Student: The target is a bacterial BrnT family toxin: MESIWDEQKNMSNKAKHGVSFETAALVFDDPLHLSMLDRIEGGEERWQTMGMVGNVVVLLVAHTFIEDDGEEVARIISARKATRKERKCYEQGHKETGR

The starting nanobody is: QVQLVESGGGLVQPGGSLRLSCAASGFTFRDYSMIWVRQAPGKGPEWIAYITVDGYTFRDDSTKGRFTISRDNAKNTLYLQMTSLKPEDTALYYCARFSFDFGDIDYRGPGTQVTVSS

A model of the two together, with the target as the first chain:
Amino acid sequence: MESIWDEQKNMSNKAKHGVSFETAALVFDDPLHLSMLDRIEGGEERWQTMGMVGNVVVLLVAHTFIEDDGEEVARIISARKATRKERKCYEQGHKETGR
Amino acid sequence: QVQLVESGGGLVQPGGSLRLSCAASGFTFRDYSMIWVRQAPGKGPEWIAYITVDGYTFRDDSTKGRFTISRDNAKNTLYLQMTSLKPEDTALYYCARFSFDFGDIDYRGPGTQVTVSS
């Protein structure tokens, strides 16, 4: 999965949450990542993806999907570390789906 | 105008069951993730369970699998099925529109009181 983003948003996200979008993009490399449709507003789907990075931290990444040169890519909007509760949701989701 | 109205609360004995309902209007219910939150007196709000647009459900470990969230998009209604209720479940329960992108709740209902006591 390729990812794109606004660099000013990347800088503000690093300042606010301590997570770069370069790091956030690695959630898509987690074969067990969970992509969930958060809401639809004005015809635009807003997604949340939870994935483990570096085998130690679960990130929560807000994004859309867009087309770029005929390829579907993730456009990252925000990212942060999952709370302990949200990390358990990531673990629970795998068990409940059997995947 | 977004409106969420909870019902189904009340007084119940320990070990009992309740089903809470949340009637939604003023927005396209099926397009939004929804959450149940509870707040006991003197404590901060505590999320209980949420359900996404595409049907994933998550619940807090503190309820030990006793609470199940569901939705009926045809009736614009969110549900919380509660079983094996304990005194520590006593709280105001409310439903809300939730978004991880915004990091919080944008609209909530006034809540329905659940009281678990002998």

How does it sit?

Tutor: Every structure and binding effect here is computed by a prediction model, not measured. Numbering is sequential along each chain, with no antibody scheme. Binder D31, S33 and V53 pair backbone to backbone with the target strand from L37 to I40. Binder T52, Y56 and F58 surround target M36, CDR3 reaches target Q48 and L60, and the framework meets the target helix carrying K85 and K88.

Student: Does Y to N at position 56, with F to Y at 100, make the nanobody bind more tightly?

Tutor: No, much less tightly in the prediction. Binder Y56 normally rests on target M36, and F100 on target Q48 and L60. The mutant has no reliable pose, so neither substitution can be singled out.

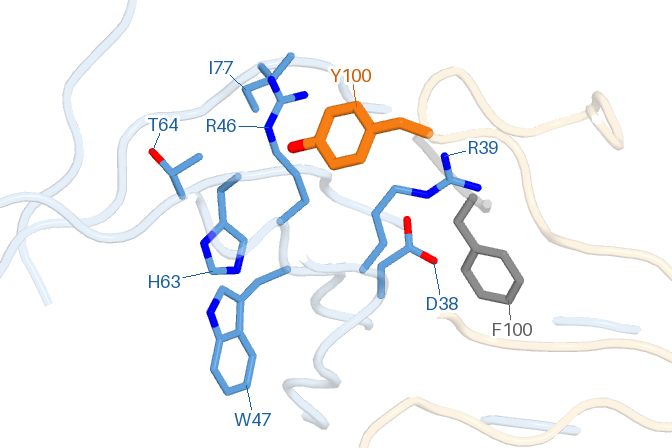
F to Y at position 100, overlaid on the earlier pose near target R46, W47 and H63, with the old side chain gray, the new orange and target residues blue. In every panel, a dashed line is a polar contact in that particular model; the discussion ignores those that don't recur across predictions.

Student: How do R to K at position 59, D to N at 101 and F to R at 102 change binding?

Tutor: They sharply erode predicted binding. Binder R59 and D101 form salt bridges with target E96 and R46 in the start. Extra positive charge near the target's arginines may hurt, but the new placement is uncertain.

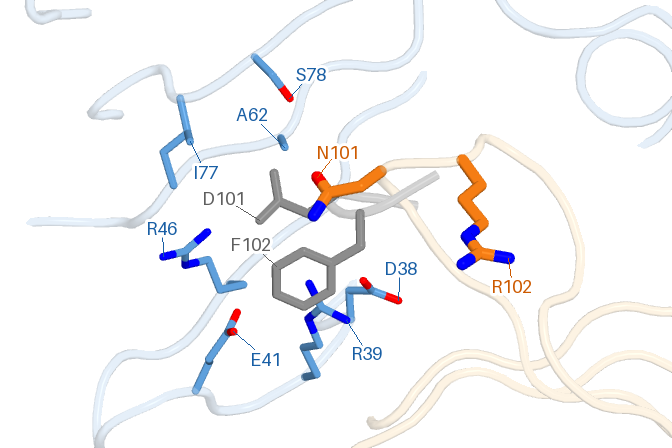
D to N at position 101 and F to R at 102, near target R39, R46 and S78.

Student: Judge D to N at position 54: does binding drop?

Tutor: No, predicted binding climbs, making this the current lead. Asparagine keeps the packing and hydrogen bond at target L37 and adds a bond to the target's S35 backbone, plausibly because an amide can donate hydrogen bonds where aspartate cannot.

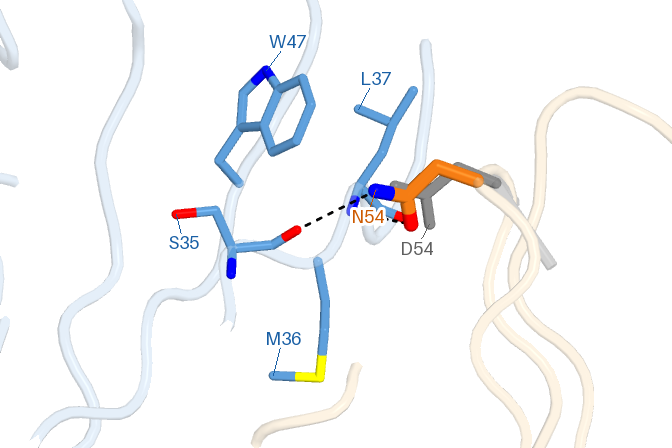
D to N at position 54, beside target S35, M36 and L37.

Student: Is the mutant with D to R at position 31 stronger or weaker?

Tutor: Far weaker, as modelled. Binder D31 lies against target I40 and pairs with its backbone. Arginine could make that backbone bond too, so the contacts don't explain why no dependable pose emerges.

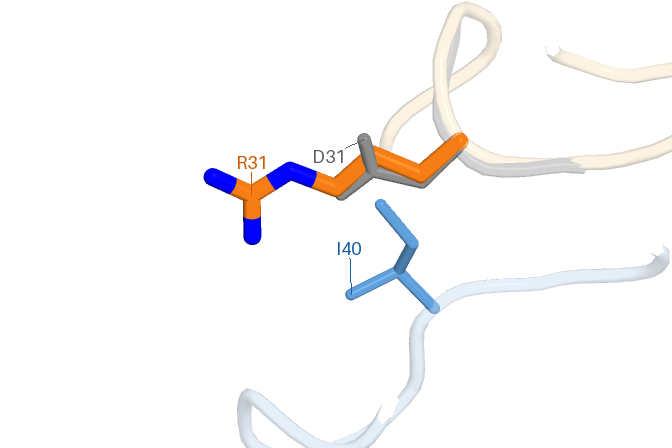
D to R at position 31, overlaid on the earlier pose beside target I40.

Student: Do D to S at position 31, V to T at 53 and G to A at 55 tighten binding?

Tutor: No, computed binding is much looser, with no settled pose. Binder D31 and V53 both hold the target strand in the current lead, while G55 has no steady partner. Disturbed strand packing is a possible cause.

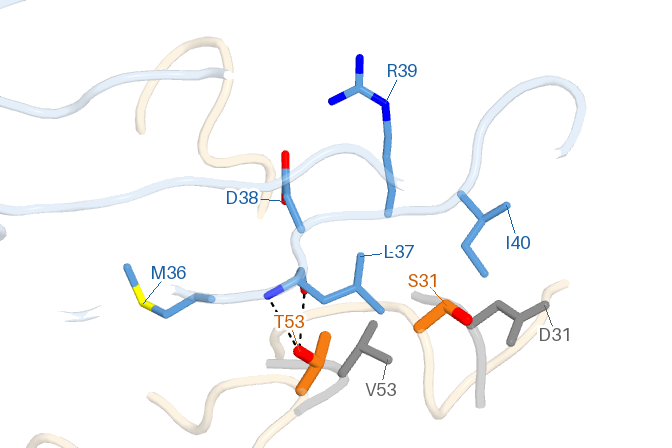
D to S at position 31 and V to T at 53, along target M36 to I40.

Student: What comes of Y to F at position 56, F to G at 58 and F to I at 102?

Tutor: Predicted binding erodes badly. Binder 56 keeps target M36 but loses L34, and 102 leaves target K85. Glycine removes the ring covering target L34, M36 and C89, perhaps the costliest change, though it isn't isolated.

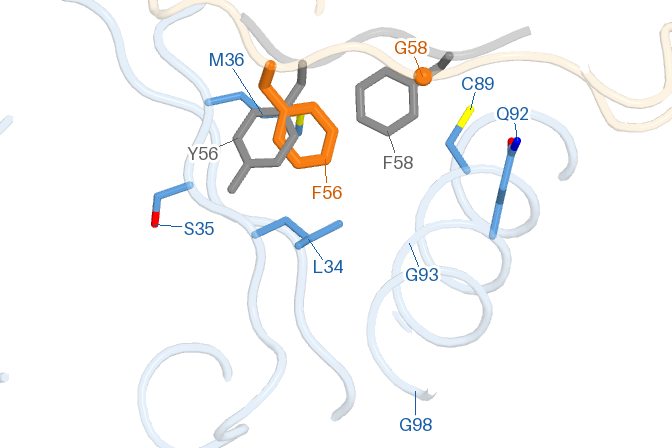
Y to F at position 56 and F to G at 58, near target L34, M36 and C89.

Student: With F to Y at position 98, does binding drop?

Tutor: No, it is predicted to hold steady, and the current lead stays. Either ring only grazes the target around D38, apparently leaving the hydroxyl little to do.

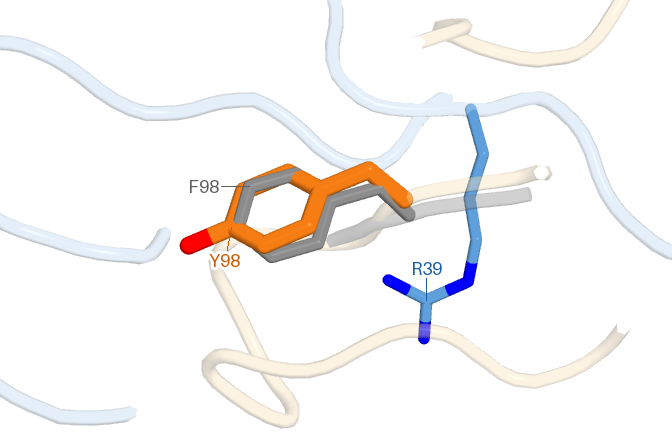
F to Y at position 98, near target R39.

Student: Stronger or weaker with Y to A at position 32, V to S at 53 and D to N at 101?

Tutor: Much weaker by prediction, and the pose is unresolved. The substitutions remove a ring lying on target R39 and E41, a valine against target L37, and a charge paired with target R80. Any could matter.

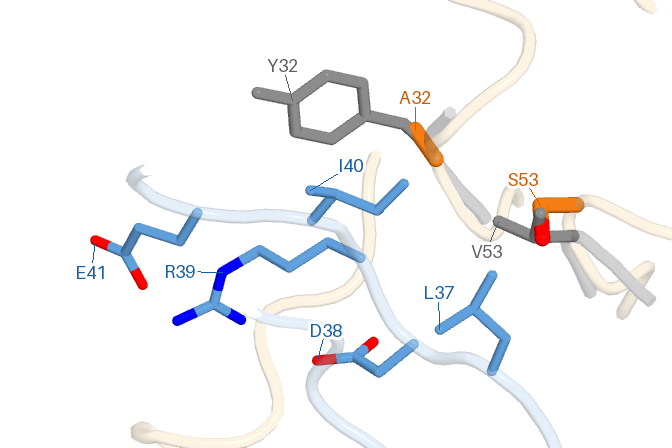
Y to A at position 32 and V to S at 53, along target L37 to E41.

Student: Does S to V at position 33 give tighter binding?

Tutor: No, far looser binding is expected. Binder S33 hydrogen-bonds to the backbone of target L37 and D38. Valine lacks the hydroxyl and may crowd the strand, though there is no trustworthy pose to confirm it.

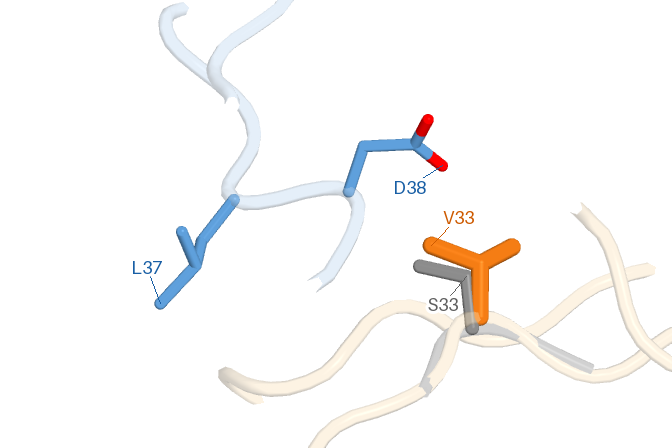
S to V at position 33, overlaid on the earlier pose beside target L37 and D38.

Student: How does binding respond to G to D at position 55, T to H at 57 and F to P at 98?

Tutor: It gets a predicted boost, and all three join N54 in the current lead. Binder D55 brushes the target's tail, H57 settles against target E96, and P98 makes a backbone hydrogen bond to target R39. These positions have little contact beforehand, so there may be little to lose. Proline may also stiffen CDR3, but the credit is shared.

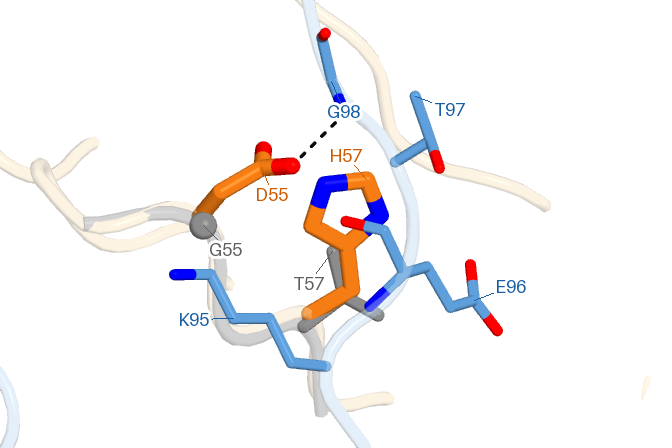
T to H at position 57 and G to D at 55, near target K95 to G98.

Student: Judge V to D at position 53: does binding fall?

Tutor: Yes, steeply in the model. Valine packs against target L37 and pairs with its backbone, whereas aspartate hardly reaches it. A charge probably suits that greasy neighbor poorly.

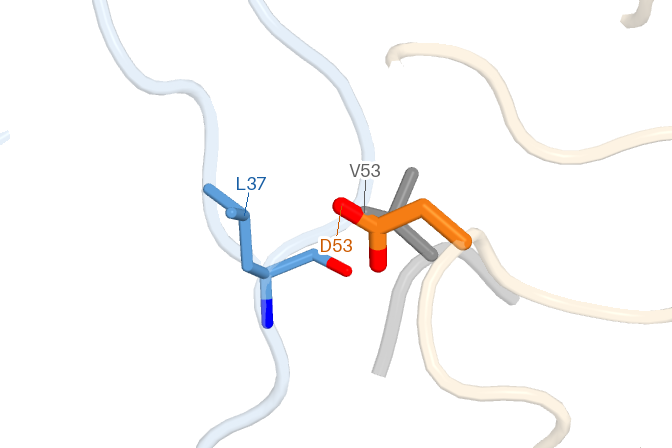
V to D at position 53 beside target L37, with the old binder overlaid on the new pose.

Student: Is D to G at position 55, with H to V at 57 and F to A at 102, stronger or weaker?

Tutor: Neither; predicted binding is about equal, so the current lead stands. Binder 55 and 57 let go of the target around E96, and 102 leaves target L60. Those contacts seem dispensable here, hinting that the retained P98 matters more.

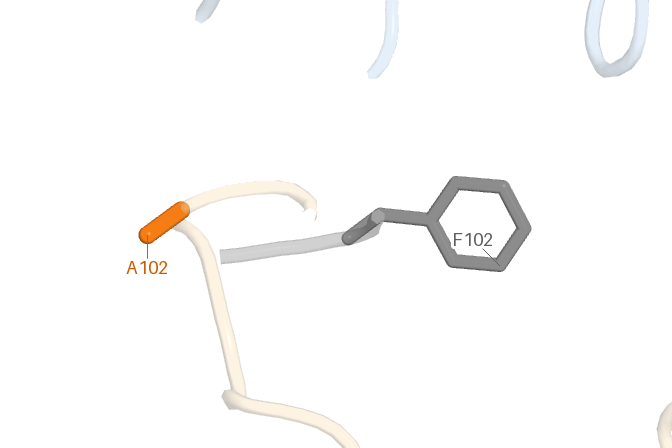
F to A at position 102, with the old binder overlaid on the new pose.

Student: Is binding tighter with V to S at position 53 and G to L at 103?

Tutor: No, it is computed to be much weaker. Serine hydrogen-bonds to the target's L37 backbone but loses valine's packing. Leucine gains a contact with target R80, without rescuing the mutant.

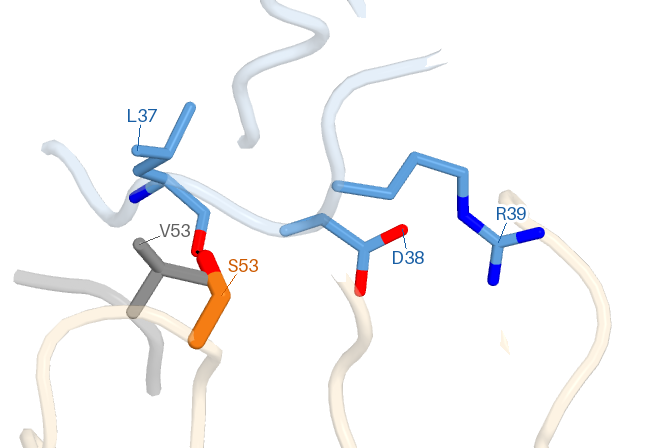
V to S at position 53, near target L37, D38 and R39.

Student: What does S to Y at position 33 do?

Tutor: It greatly erodes modelled binding. Backbone pairing with target D38 survives, but serine's side-chain bonds vanish, and binder W47 loses target K85 and C89. The bulky ring may shift the whole nanobody.

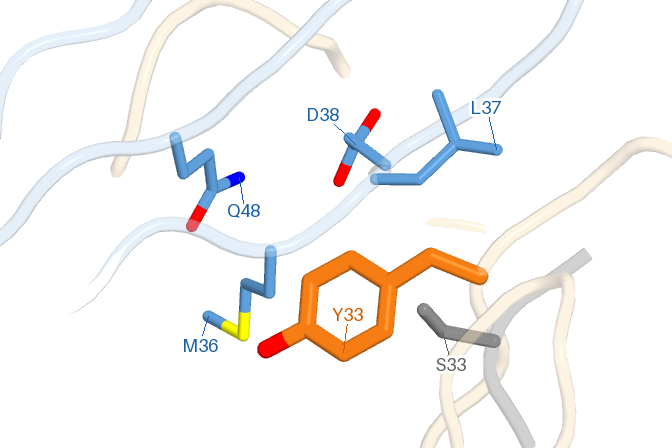
S to Y at position 33, near target L37, D38 and Q48.

Student: Take N to W at position 54, D to Y at 55 and S to Q at 99. Does binding drop?

Tutor: Yes, the predicted drop is large, with no clear placement. Binder N54 bonds to the backbone of target S35 and L37, while the other two make only glancing contact. Tryptophan may not fit there, but all three side chains grow.

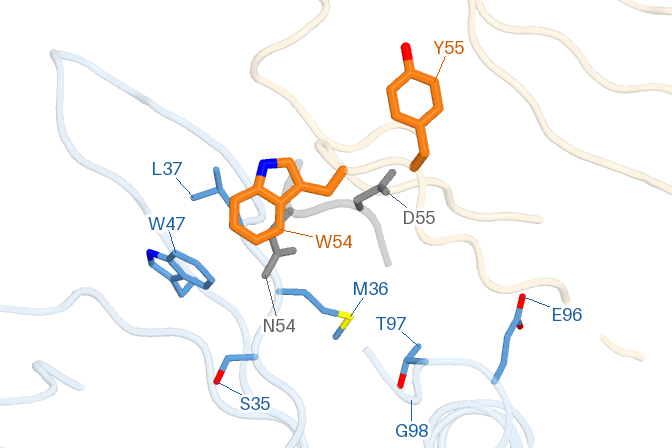
N to W at position 54 and D to Y at 55, near target S35, L37 and E96.

Student: And N to D at position 54 with D to Y at 106: stronger or weaker?

Tutor: Stronger, the model predicts, and it becomes the current lead. Binder D54 keeps target M36 and L37 but loses the bonds to S35 and K95, and Y106 gives up a salt bridge with target R39. Those losses don't explain a gain, especially as asparagine wins at 54 earlier. Elsewhere, binder E46 gains target K85 and binder Y50 gains target Q48, so the interface may be resettling.

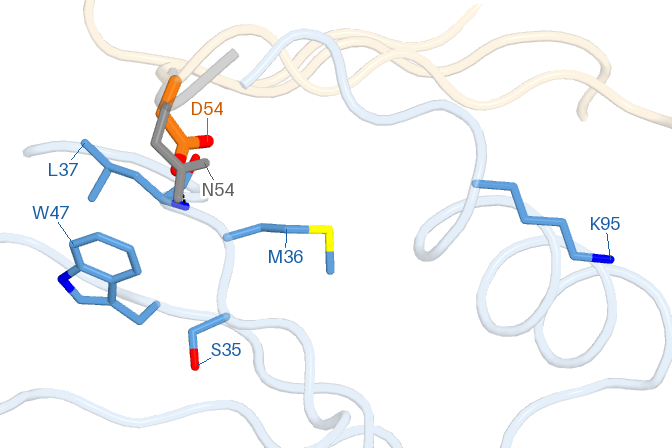
N to D at position 54, near target S35, M36, L37 and K95.

Student: Do S to A at position 33, V to S at 53 and D to N at 54 tighten binding?

Tutor: No, predicted binding is far weaker. Backbone pairing persists, but binder 33 loses its hydroxyl bonds to target D38, 53 its packing on target L37, and 54 its contact with target M36.

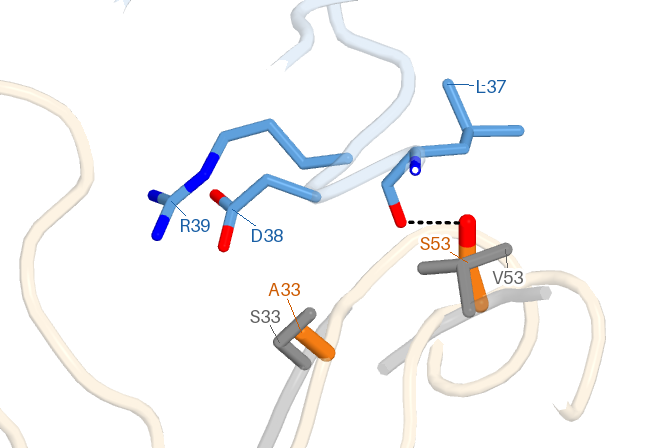
V to S at position 53 and S to A at 33, near target L37, D38 and R39.

Student: Which design is best overall?

Tutor: The one carrying G to D at position 55, T to H at 57, F to P at 98 and D to Y at 106, with aspartate restored at 54. It is predicted to bind far better than the start, with a confidently modelled interface: QVQLVESGGGLVQPGGSLRLSCAASGFTFRDYSMIWVRQAPGKGPEWIAYITVDDYHFRDDSTKGRFTISRDNAKNTLYLQMTSLKPEDTALYYCARPSFDFGDIYYRGPGTQVTVSS

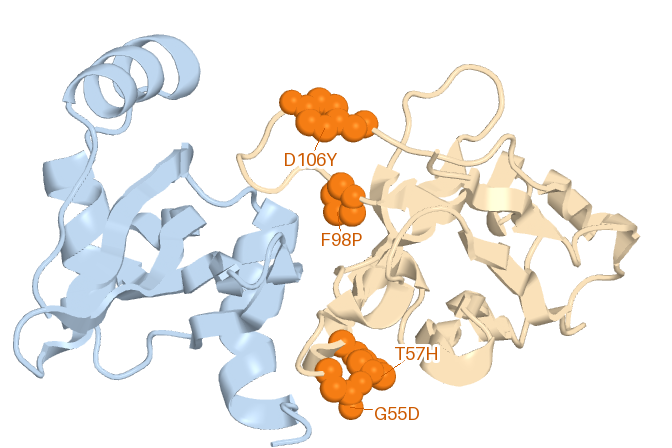
The final complex, with the target pale blue, the binder pale orange and side chains that differ from the start as orange spheres.

Student: What does this target want from a binder?

Tutor: The predictions favor backbone pairing with its L37 to I40 strand through binder 31, 33 and 53, with aspartate at 31, a small hydroxyl at 33 and nonpolar valine at 53. Position 54 takes aspartate or asparagine, depending on context. The best design has rings at 56 and 58 over target L34 and M36, rings at 100 and 102 around target Q48 and A62, proline at 98, and framework acids facing target K85 and K88.

The predictions argue against replacing binder S33, making 53 polar or putting arginine at 31, and, less certainly, against stripping the ring from 58. They leave more freedom at lightly engaged positions such as 55, 57 and 98.